Mutating an antibody against RQC P-site tRNA stabilizing factor

The target was RQC P-site tRNA stabilizing factor from Bacillota, possibly a single domain of it. The binding site lay mostly on its beta strands and adjoining loops, including the C-terminal end of the sequence. Every structure and outcome here is a prediction, with no binding measurements behind it.

Target sequence: MRLDKFLKTARIIKRRTVAKDFALSERIMVNGKIAKPSTLVKAGDIVKMKIGDRELVFEILAIKENIKTTEAKDLYRIID

Starting antibody Fv: VH: EVQLVESGGGLVQPGGSLRLSCAASGFTLDSKAMHWVRQAPGKGLEWVGLIRRKNGITIYDPKFQDRATISADNSKNTAYLQMNSLRAEDTAVYYCARLSQEGRDYWGQGTLVTVSS VL: DIQMTQSPSSLSASVGDRVTITCRASRDINDRLNWYQQKPGKAPKVLIYYADKLEEGVPSRFSGSGSGTDYTLTISSLQPEDFATYYCLQNNFKPATFGQGTKVEIK

Backbone model:
């Protein structure tokens, strides 16, 4: 699945166009490498998103499509 | 029984370097991170950084990022904190910990680092 | 980073008093907040995780509440062993950040 689609599907970013712009500004890394909107992601991937002076860091748990909002948090886990 | 044991503390001159160890026992490699937290005498807790040993991801508080290195040797079940360019304000007890949003934190006893001329 | 503002910085209380300590985060931290107790010379001990969940073995006089940016630790009836320093921690965002602590002292 594309990174931008995953961020929208998991409800981490509400709009896919915002997810594309965020990735194009080099604020997202996947497994330690700067990612593009088209970067393919899979379960087990570690994603780091720079949001101002802070980071959201999570592991992808599953790749699924057409999920309910209540199921979105099951797709990833914040790194403890 | 899960245990974390820090070592490598002691007296260091300003500008010096020190490597702290955190030996873990009673559990196997997992997906949880190992954290370093410090506390200056009479002061609050301060997060330094983490390593997720399963994949080697490290994250630092930006104020330490240019002079701290967190690493692990998974064959020894041990994490490390290397600190360089030490200053008097780095005097603290350094803890290693497994911090969890799902309960069951584990903390070491801490190791004291004193930076003094 | 996330600013964690803990209130009060210190308080004096008697055994049996109800004690309330607050933490305010500068952003919504999605309930990823722990409360710790620390006694002199000891490592911190987790009391509450995920904002309101009591750690196994922690007395039921401790409770956590709140969501979003505002969180509270309550001790319903203070005991002699509860005189300590208390910290909140957010670990939703990195760097993880502690509150500055609340020292609970005997009156």
């Amino acid at each position: 699945m594309r990174l931008d689609k995953f961020l929208k599907t998991a409800r981490i970013i509400k709009r896919r166009t915002v997810a594309k712009d965020f990735a194009l500004s080099e604020r997202i890394m996947v497994n330690g490498k700067i990612a593009k909107p088209s970067t393919l992601v899979k379960a087990g991937d570690i994603v780091k998103m720079k949001i101002g002076d802070r980071e959201l860091v999570f592991e992808i748990l599953a790749i699924k499509e057409n999920i309910k909002t209540t199921e979105a948090k099951d797709l990833y886990r914040i790194i403890d | 029984e899960v245990q974390l044991v820090e070592s490598g503390g002691g007296l260091v001159q300003p500008g010096g370097s020190l490597r702290l160890s955190c030996a873990a026992s009673g559990f196997t490699l997992d997906s949880k991170a190992m954290h370093w937290v410090r506390q200056a005498p009479g002061k609050g807790l301060e997060w330094v950084g983490l390593i997720r040993r399963k994949n080697g991801i490290t994250i630092y508080d930006p104020k330490f990022q240019d002079r701290a290195t967190i690493s692990a040797d998974n064959s020894k079940n041990t994490a490390y904190l290397q600190m360089n360019s030490l200053r008097a304000e780095d005097t603290a007890v350094y803890y290693c910990a497994r911090l969890s949003q799902e309960g069951r934190d584990y903390w070491g006893q801490g190791t004291l680092v004193t930076v003094s001329s | 980073d996330i600013q964690m503002t803990q209130s009060p910085s210190s308080l004096s209380a008697s055994v049996g008093d109800r004690v309330t300590i607050t933490c305010r985060a500068s952003r919504d931290i999605n309930d990823r907040l722990n409360w710790y107790q620390q006694k002199p010379g000891k490592a911190p001990k987790v009391l509450i995780y995920y904002a309101d969940k009591l750690e196994e073995g922690v007395p039921s006089r401790f409770s956590g509440s709140g969501s979003g940016t505002d969180y509270t630790l309550t001790i319903s009836s203070l005991q002699p062993e509860d005189f300590a320093t208390y910290y909140c921690l957010q670990n939703n965002f990195k760097p993880a950040t502690f509150g500055q602590g609340t020292k609970v002292e005997i009156k």

Numbering runs sequentially along each chain, without an antibody scheme. Antibody residues are labelled heavy or light, and unlabelled residues belong to the target. At the start, the heavy chain met I46, V57, E59, R77, I79 and D80, while the light chain followed D53 through L56 and reached I78 and I79. Each mutant was built on and compared with the reference, the best design so far.

The first mutation was light N92W, in CDR-L3, where the asparagine only grazed L56 and I78. Predicted affinity rose sharply, and this mutant became the reference. The tryptophan lay against L56, Y76 and I78, and light R32 gained a hydrogen bond to Y76. Covering this hydrophobic patch with a broad ring probably outweighed the losses elsewhere, including a salt bridge from heavy K32 to D80.

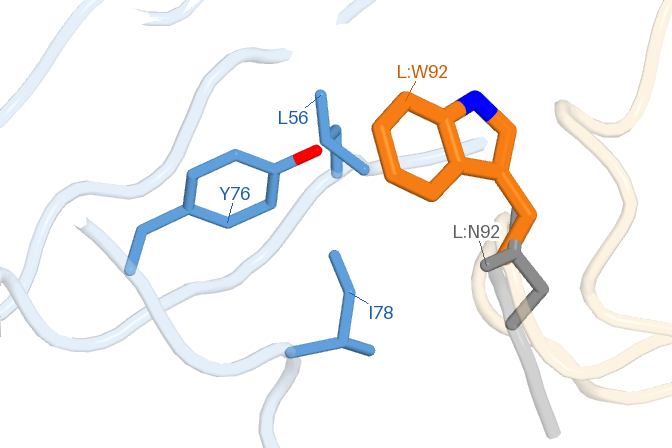
Light N92W beside L56, Y76 and I78, with the old side chain gray, the new one orange and target residues blue. Only one of the repeated predictions is pictured each time, with dashes for its possible hydrogen bonds; the text follows the consensus of the predictions, so the two can differ.

Heavy Q101S changed a CDR-H3 glutamine that had a backbone hydrogen bond with D80. Predicted affinity was about the same, so the reference stayed. Serine kept that bond and added another to D80, which may have done little more than replace a bond to water.

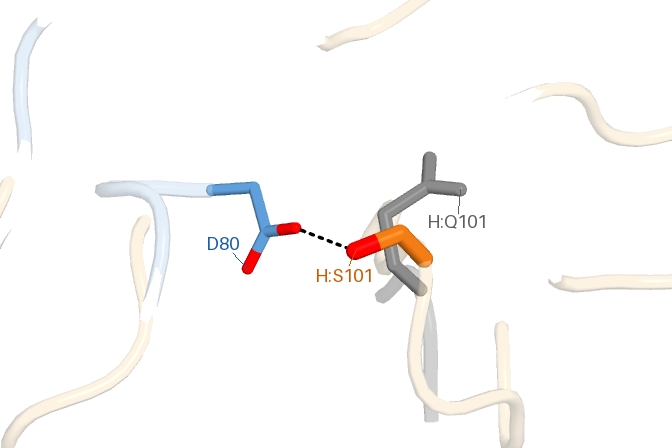
Heavy Q101S beside D80.

Light F93W enlarged a CDR-L3 ring that rested on R54. The mutant came out level in the prediction and was set aside. The tryptophan spread across I51, R54, E55 and L56, and light D28 gained a salt bridge with K14. The contacts do not explain why this wider coverage brought no benefit.

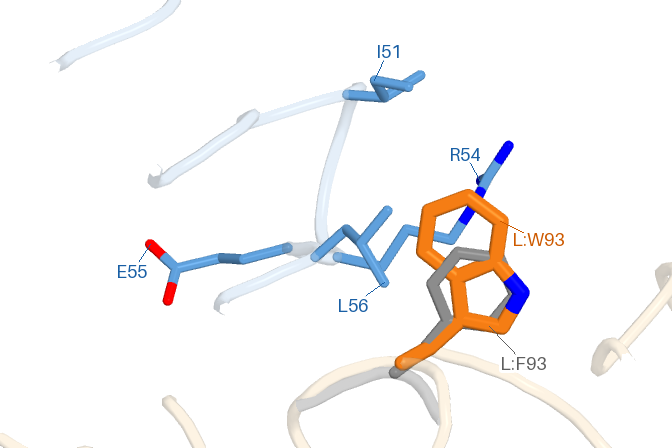
Light F93W with I51, R54, E55 and L56.

Light I29V trimmed a CDR-L1 residue with no consistent target contact. Predicted binding was essentially unchanged, and the reference was kept. Valine also stayed off the target, which probably explains the tolerance, although the light D28 bridge to K14 appeared again.

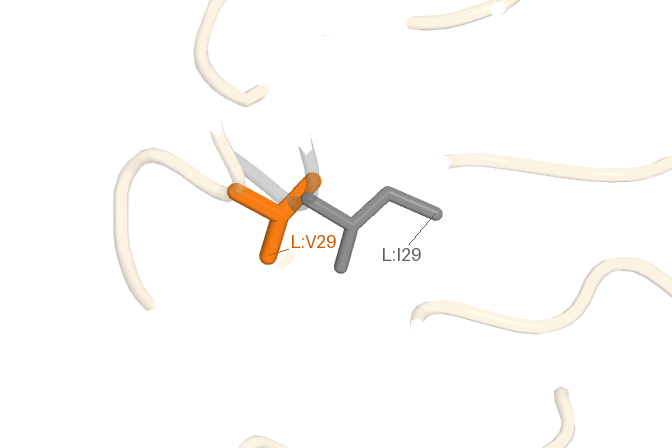
Light I29V, with no target residue near enough to show.

Next came heavy A33D + heavy N55R + light R27K. The alanine in CDR-H1 shared a backbone hydrogen bond with D80, the asparagine in CDR-H2 brushed I46, and the arginine in CDR-L1 lay against the similarly charged R54. Predicted affinity fell steeply. The mutant could not be placed reliably, leaving its contacts unknown. An aspartate near D80 might have been repelled, but no single mutation can be blamed.

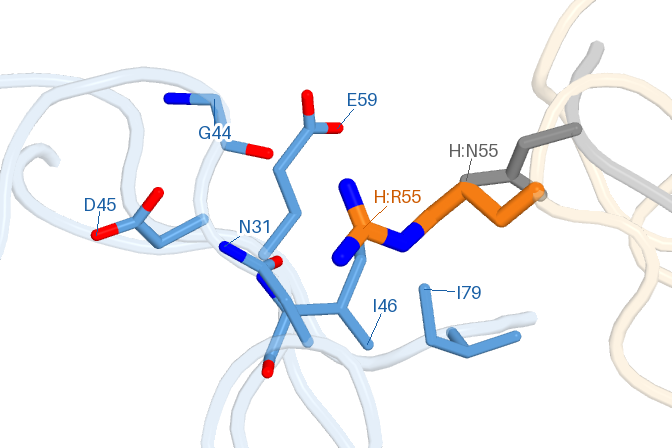
Heavy N55R overlaid on the reference pose, near target residues including I46, E59 and I79.

Heavy I57K + heavy I59L + light Y50D replaced side chains in CDR-H2 and CDR-L2 that sat against I46, V57 and K73, respectively. Predicted binding was much weaker. The lysine ended up near the positive K48, the leucine met E55, and the aspartate scarcely reached K73. Heavy R52 also switched its salt bridge from E59 to E55 and left I79. Lost hydrophobic contact and charge repulsion plausibly combined to shift the interface.

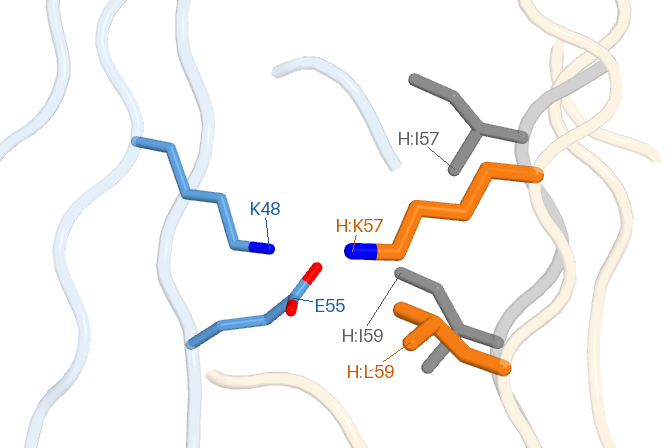
Heavy I57K + heavy I59L near K48 and E55, with the reference overlaid on the mutant's pose.

Light K94I altered a CDR-L3 lysine that paired backbone to backbone with E55 and hydrogen bonded to the backbone of I79. Predicted affinity was far lower, and no dependable binding pose emerged. Isoleucine has no side-chain donor to offer I79, and its branched shape may also have disturbed the pairing with E55.

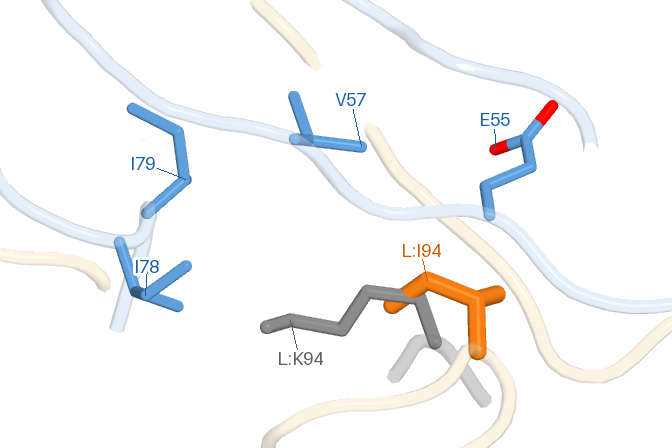
Light K94I overlaid on the reference pose, with E55, V57, I78 and I79.

In heavy R52K + heavy N55D + light N91D, the original arginine formed a salt bridge with E59, leaned on I79 and sat near R77. Heavy N55 skimmed I46, and light N91 skimmed I78 and D80. This mutant came out behind in the prediction. Lysine kept the I79 contact but lost the bridge, while heavy D55 put a negative charge near E59. A poorer charge match there is a likely contributor, though the mutations were not separated.

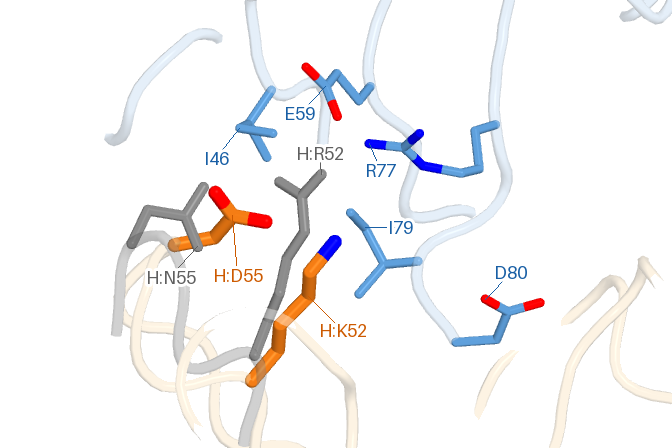
Heavy R52K + heavy N55D with I46, E59, R77, I79 and D80.

Heavy Q101S + light N91L + light F93W changed the glutamine bonded to D80, the asparagine at the edge of I78 and D80, and the phenylalanine on R54. Predicted affinity increased, and all three mutations entered the reference. Serine added its hydrogen bond to D80, leucine settled against D80, and tryptophan covered I51, R54, E55 and L56. Heavy I57 also reached I79. Since the serine and tryptophan had each been neutral alone, the gain may have come from the leucine or from the combination fitting more snugly.

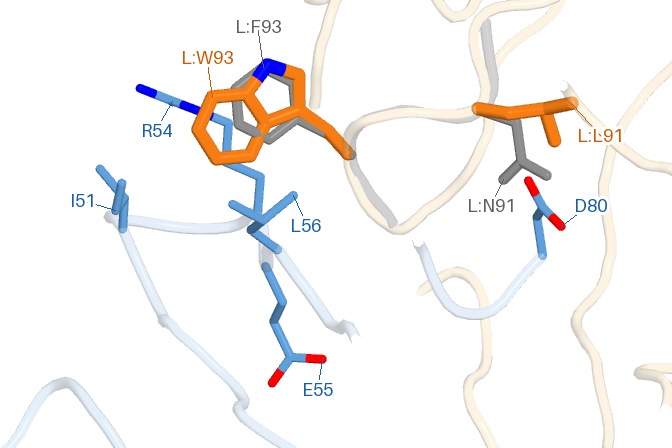
Light N91L + light F93W with I51, R54, E55, L56 and D80.

Heavy I59V + light L91I + light P95S involved residues that touched V57, D80 and, faintly, D53. Predicted affinity decreased greatly, and the mutant's position on the target was uncertain. Removing the proline may have loosened CDR-L3, or the reshaped aliphatic side chains may have fitted poorly.

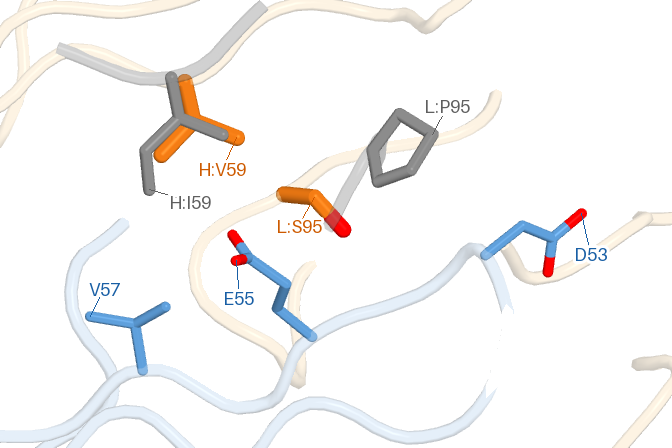
Heavy I59V + light P95S overlaid on the reference pose, with D53, E55 and V57.

Heavy L50D + heavy E102D + light N30G changed residues with only glancing contacts, to I79, R77 and Y76 respectively. The mutant came out far behind in the prediction. Heavy D50 and light G30 made no lasting target contact, heavy D102 sat near the negative D80, and heavy R52 lost its bridge to E59. Despite gains elsewhere, including a salt bridge from light D31 to K73, placing carboxylates near the target's acidic end was probably costly.

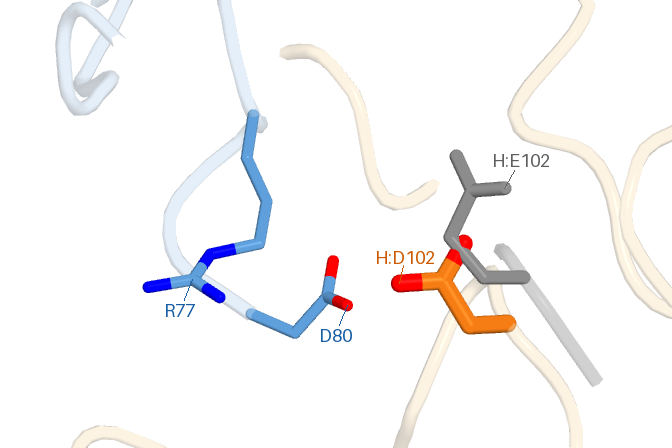
Heavy E102D with R77 and D80.

Heavy H35K + light W92D + light K94I replaced the histidine against D80, the tryptophan that by now covered I12, L56, Y76 and I78, and the lysine bonded to E55 and I79. Predicted binding was far weaker, with no trustworthy pose to inspect. Light K94I had been damaging alone and could have sufficed, though a charge facing the hydrophobic patch probably hurt too.

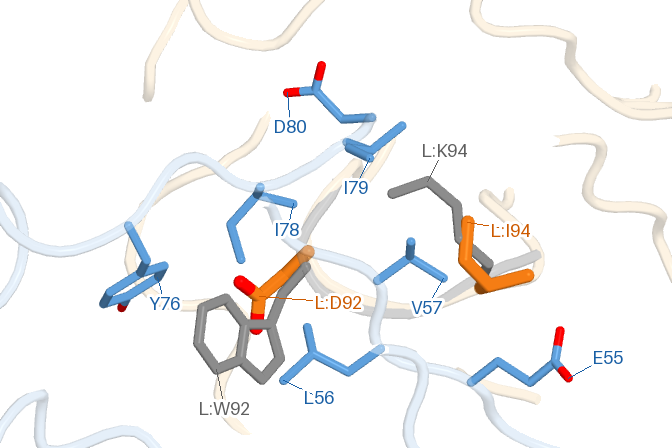
Light W92D + light K94I with E55, L56, V57, Y76, I78, I79 and D80.

Heavy S31G removed a CDR-H1 side chain that had no stable target contact in the reference. Predicted affinity held steady, and the mutation was not kept. Glycine made no stable contact either. Heavy N55 lost touch with I46, and heavy I57 with I79, suggesting that those contacts were dispensable.

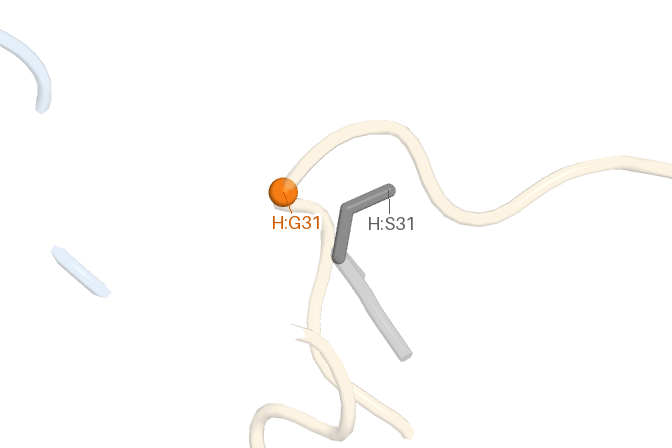
Heavy S31G, with no target residue close enough to draw.

Heavy R104N took a charge from a CDR-H3 position that did not regularly meet the target. The prediction barely moved, leaving the reference in place. The asparagine likewise stayed clear, and small contact gains and losses elsewhere apparently mattered little.

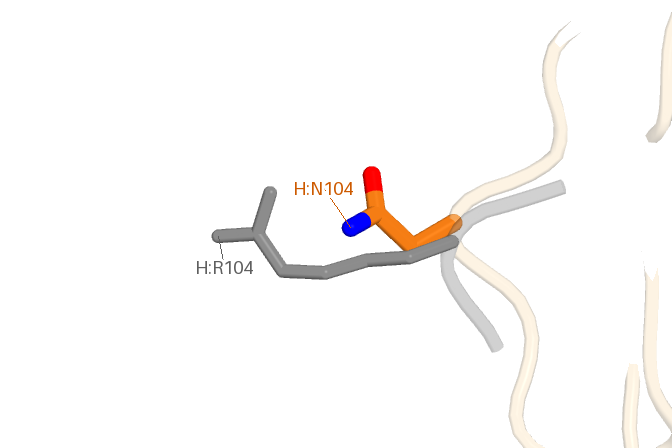
Heavy R104N, with no target residue in range.

Heavy S101D replaced the serine hydrogen bonded to D80. Predicted affinity was again similar, so serine stayed. Aspartate retained the backbone bond and touched I78, while heavy E102 gained a salt bridge with R77. These gains may have offset repulsion between the new aspartate and D80.

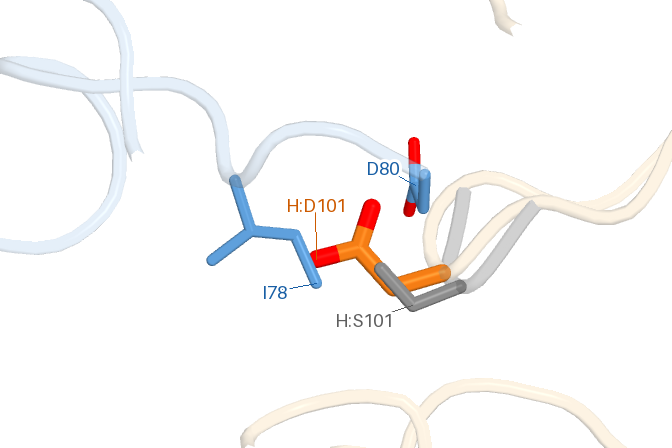
Heavy S101D with I78 and D80.

The best design overall carried heavy Q101S + light N91L + light N92W + light F93W. Its predicted affinity was far higher than that of the start, and its interface was modelled with confidence.

Final antibody Fv: VH: EVQLVESGGGLVQPGGSLRLSCAASGFTLDSKAMHWVRQAPGKGLEWVGLIRRKNGITIYDPKFQDRATISADNSKNTAYLQMNSLRAEDTAVYYCARLSSEGRDYWGQGTLVTVSS VL: DIQMTQSPSSLSASVGDRVTITCRASRDINDRLNWYQQKPGKAPKVLIYYADKLEEGVPSRFSGSGSGTDYTLTISSLQPEDFATYYCLQLWWKPATFGQGTKVEIK

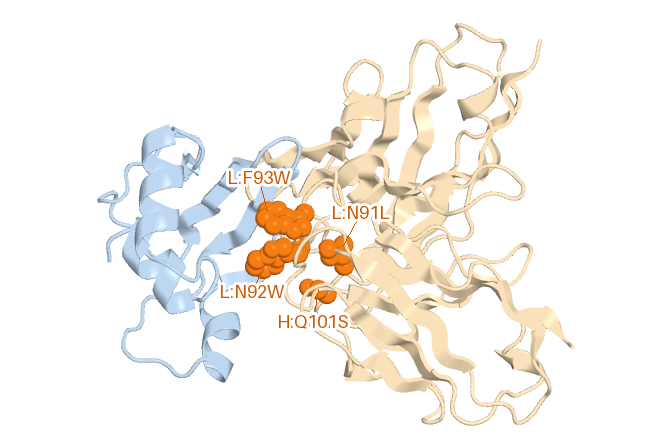
The final complex, with the target pale blue, the antibody pale orange and side chains that differ from the start as orange spheres.

Against this target, the predictions most clearly favored a large aromatic at light 92, covering L56, Y76 and I78, and a lysine at light 94, bonding to the backbones of E55 and I79. Leucine at light 91, tryptophan at light 93 and serine at heavy 101 helped as a set, although heavy 101 tolerated each polar side chain tried.

Evidence from combined mutations was less direct. It favored arginine at heavy 52 opposite E59, isoleucines at heavy 57 and 59 against I46 and V57, and keeping light Y50 and light P95. The changes to avoid appeared to be replacing light K94 with a hydrophobic residue, putting charges against the hydrophobic strand surfaces, and adding acids near E59 or D80 without compensating contacts.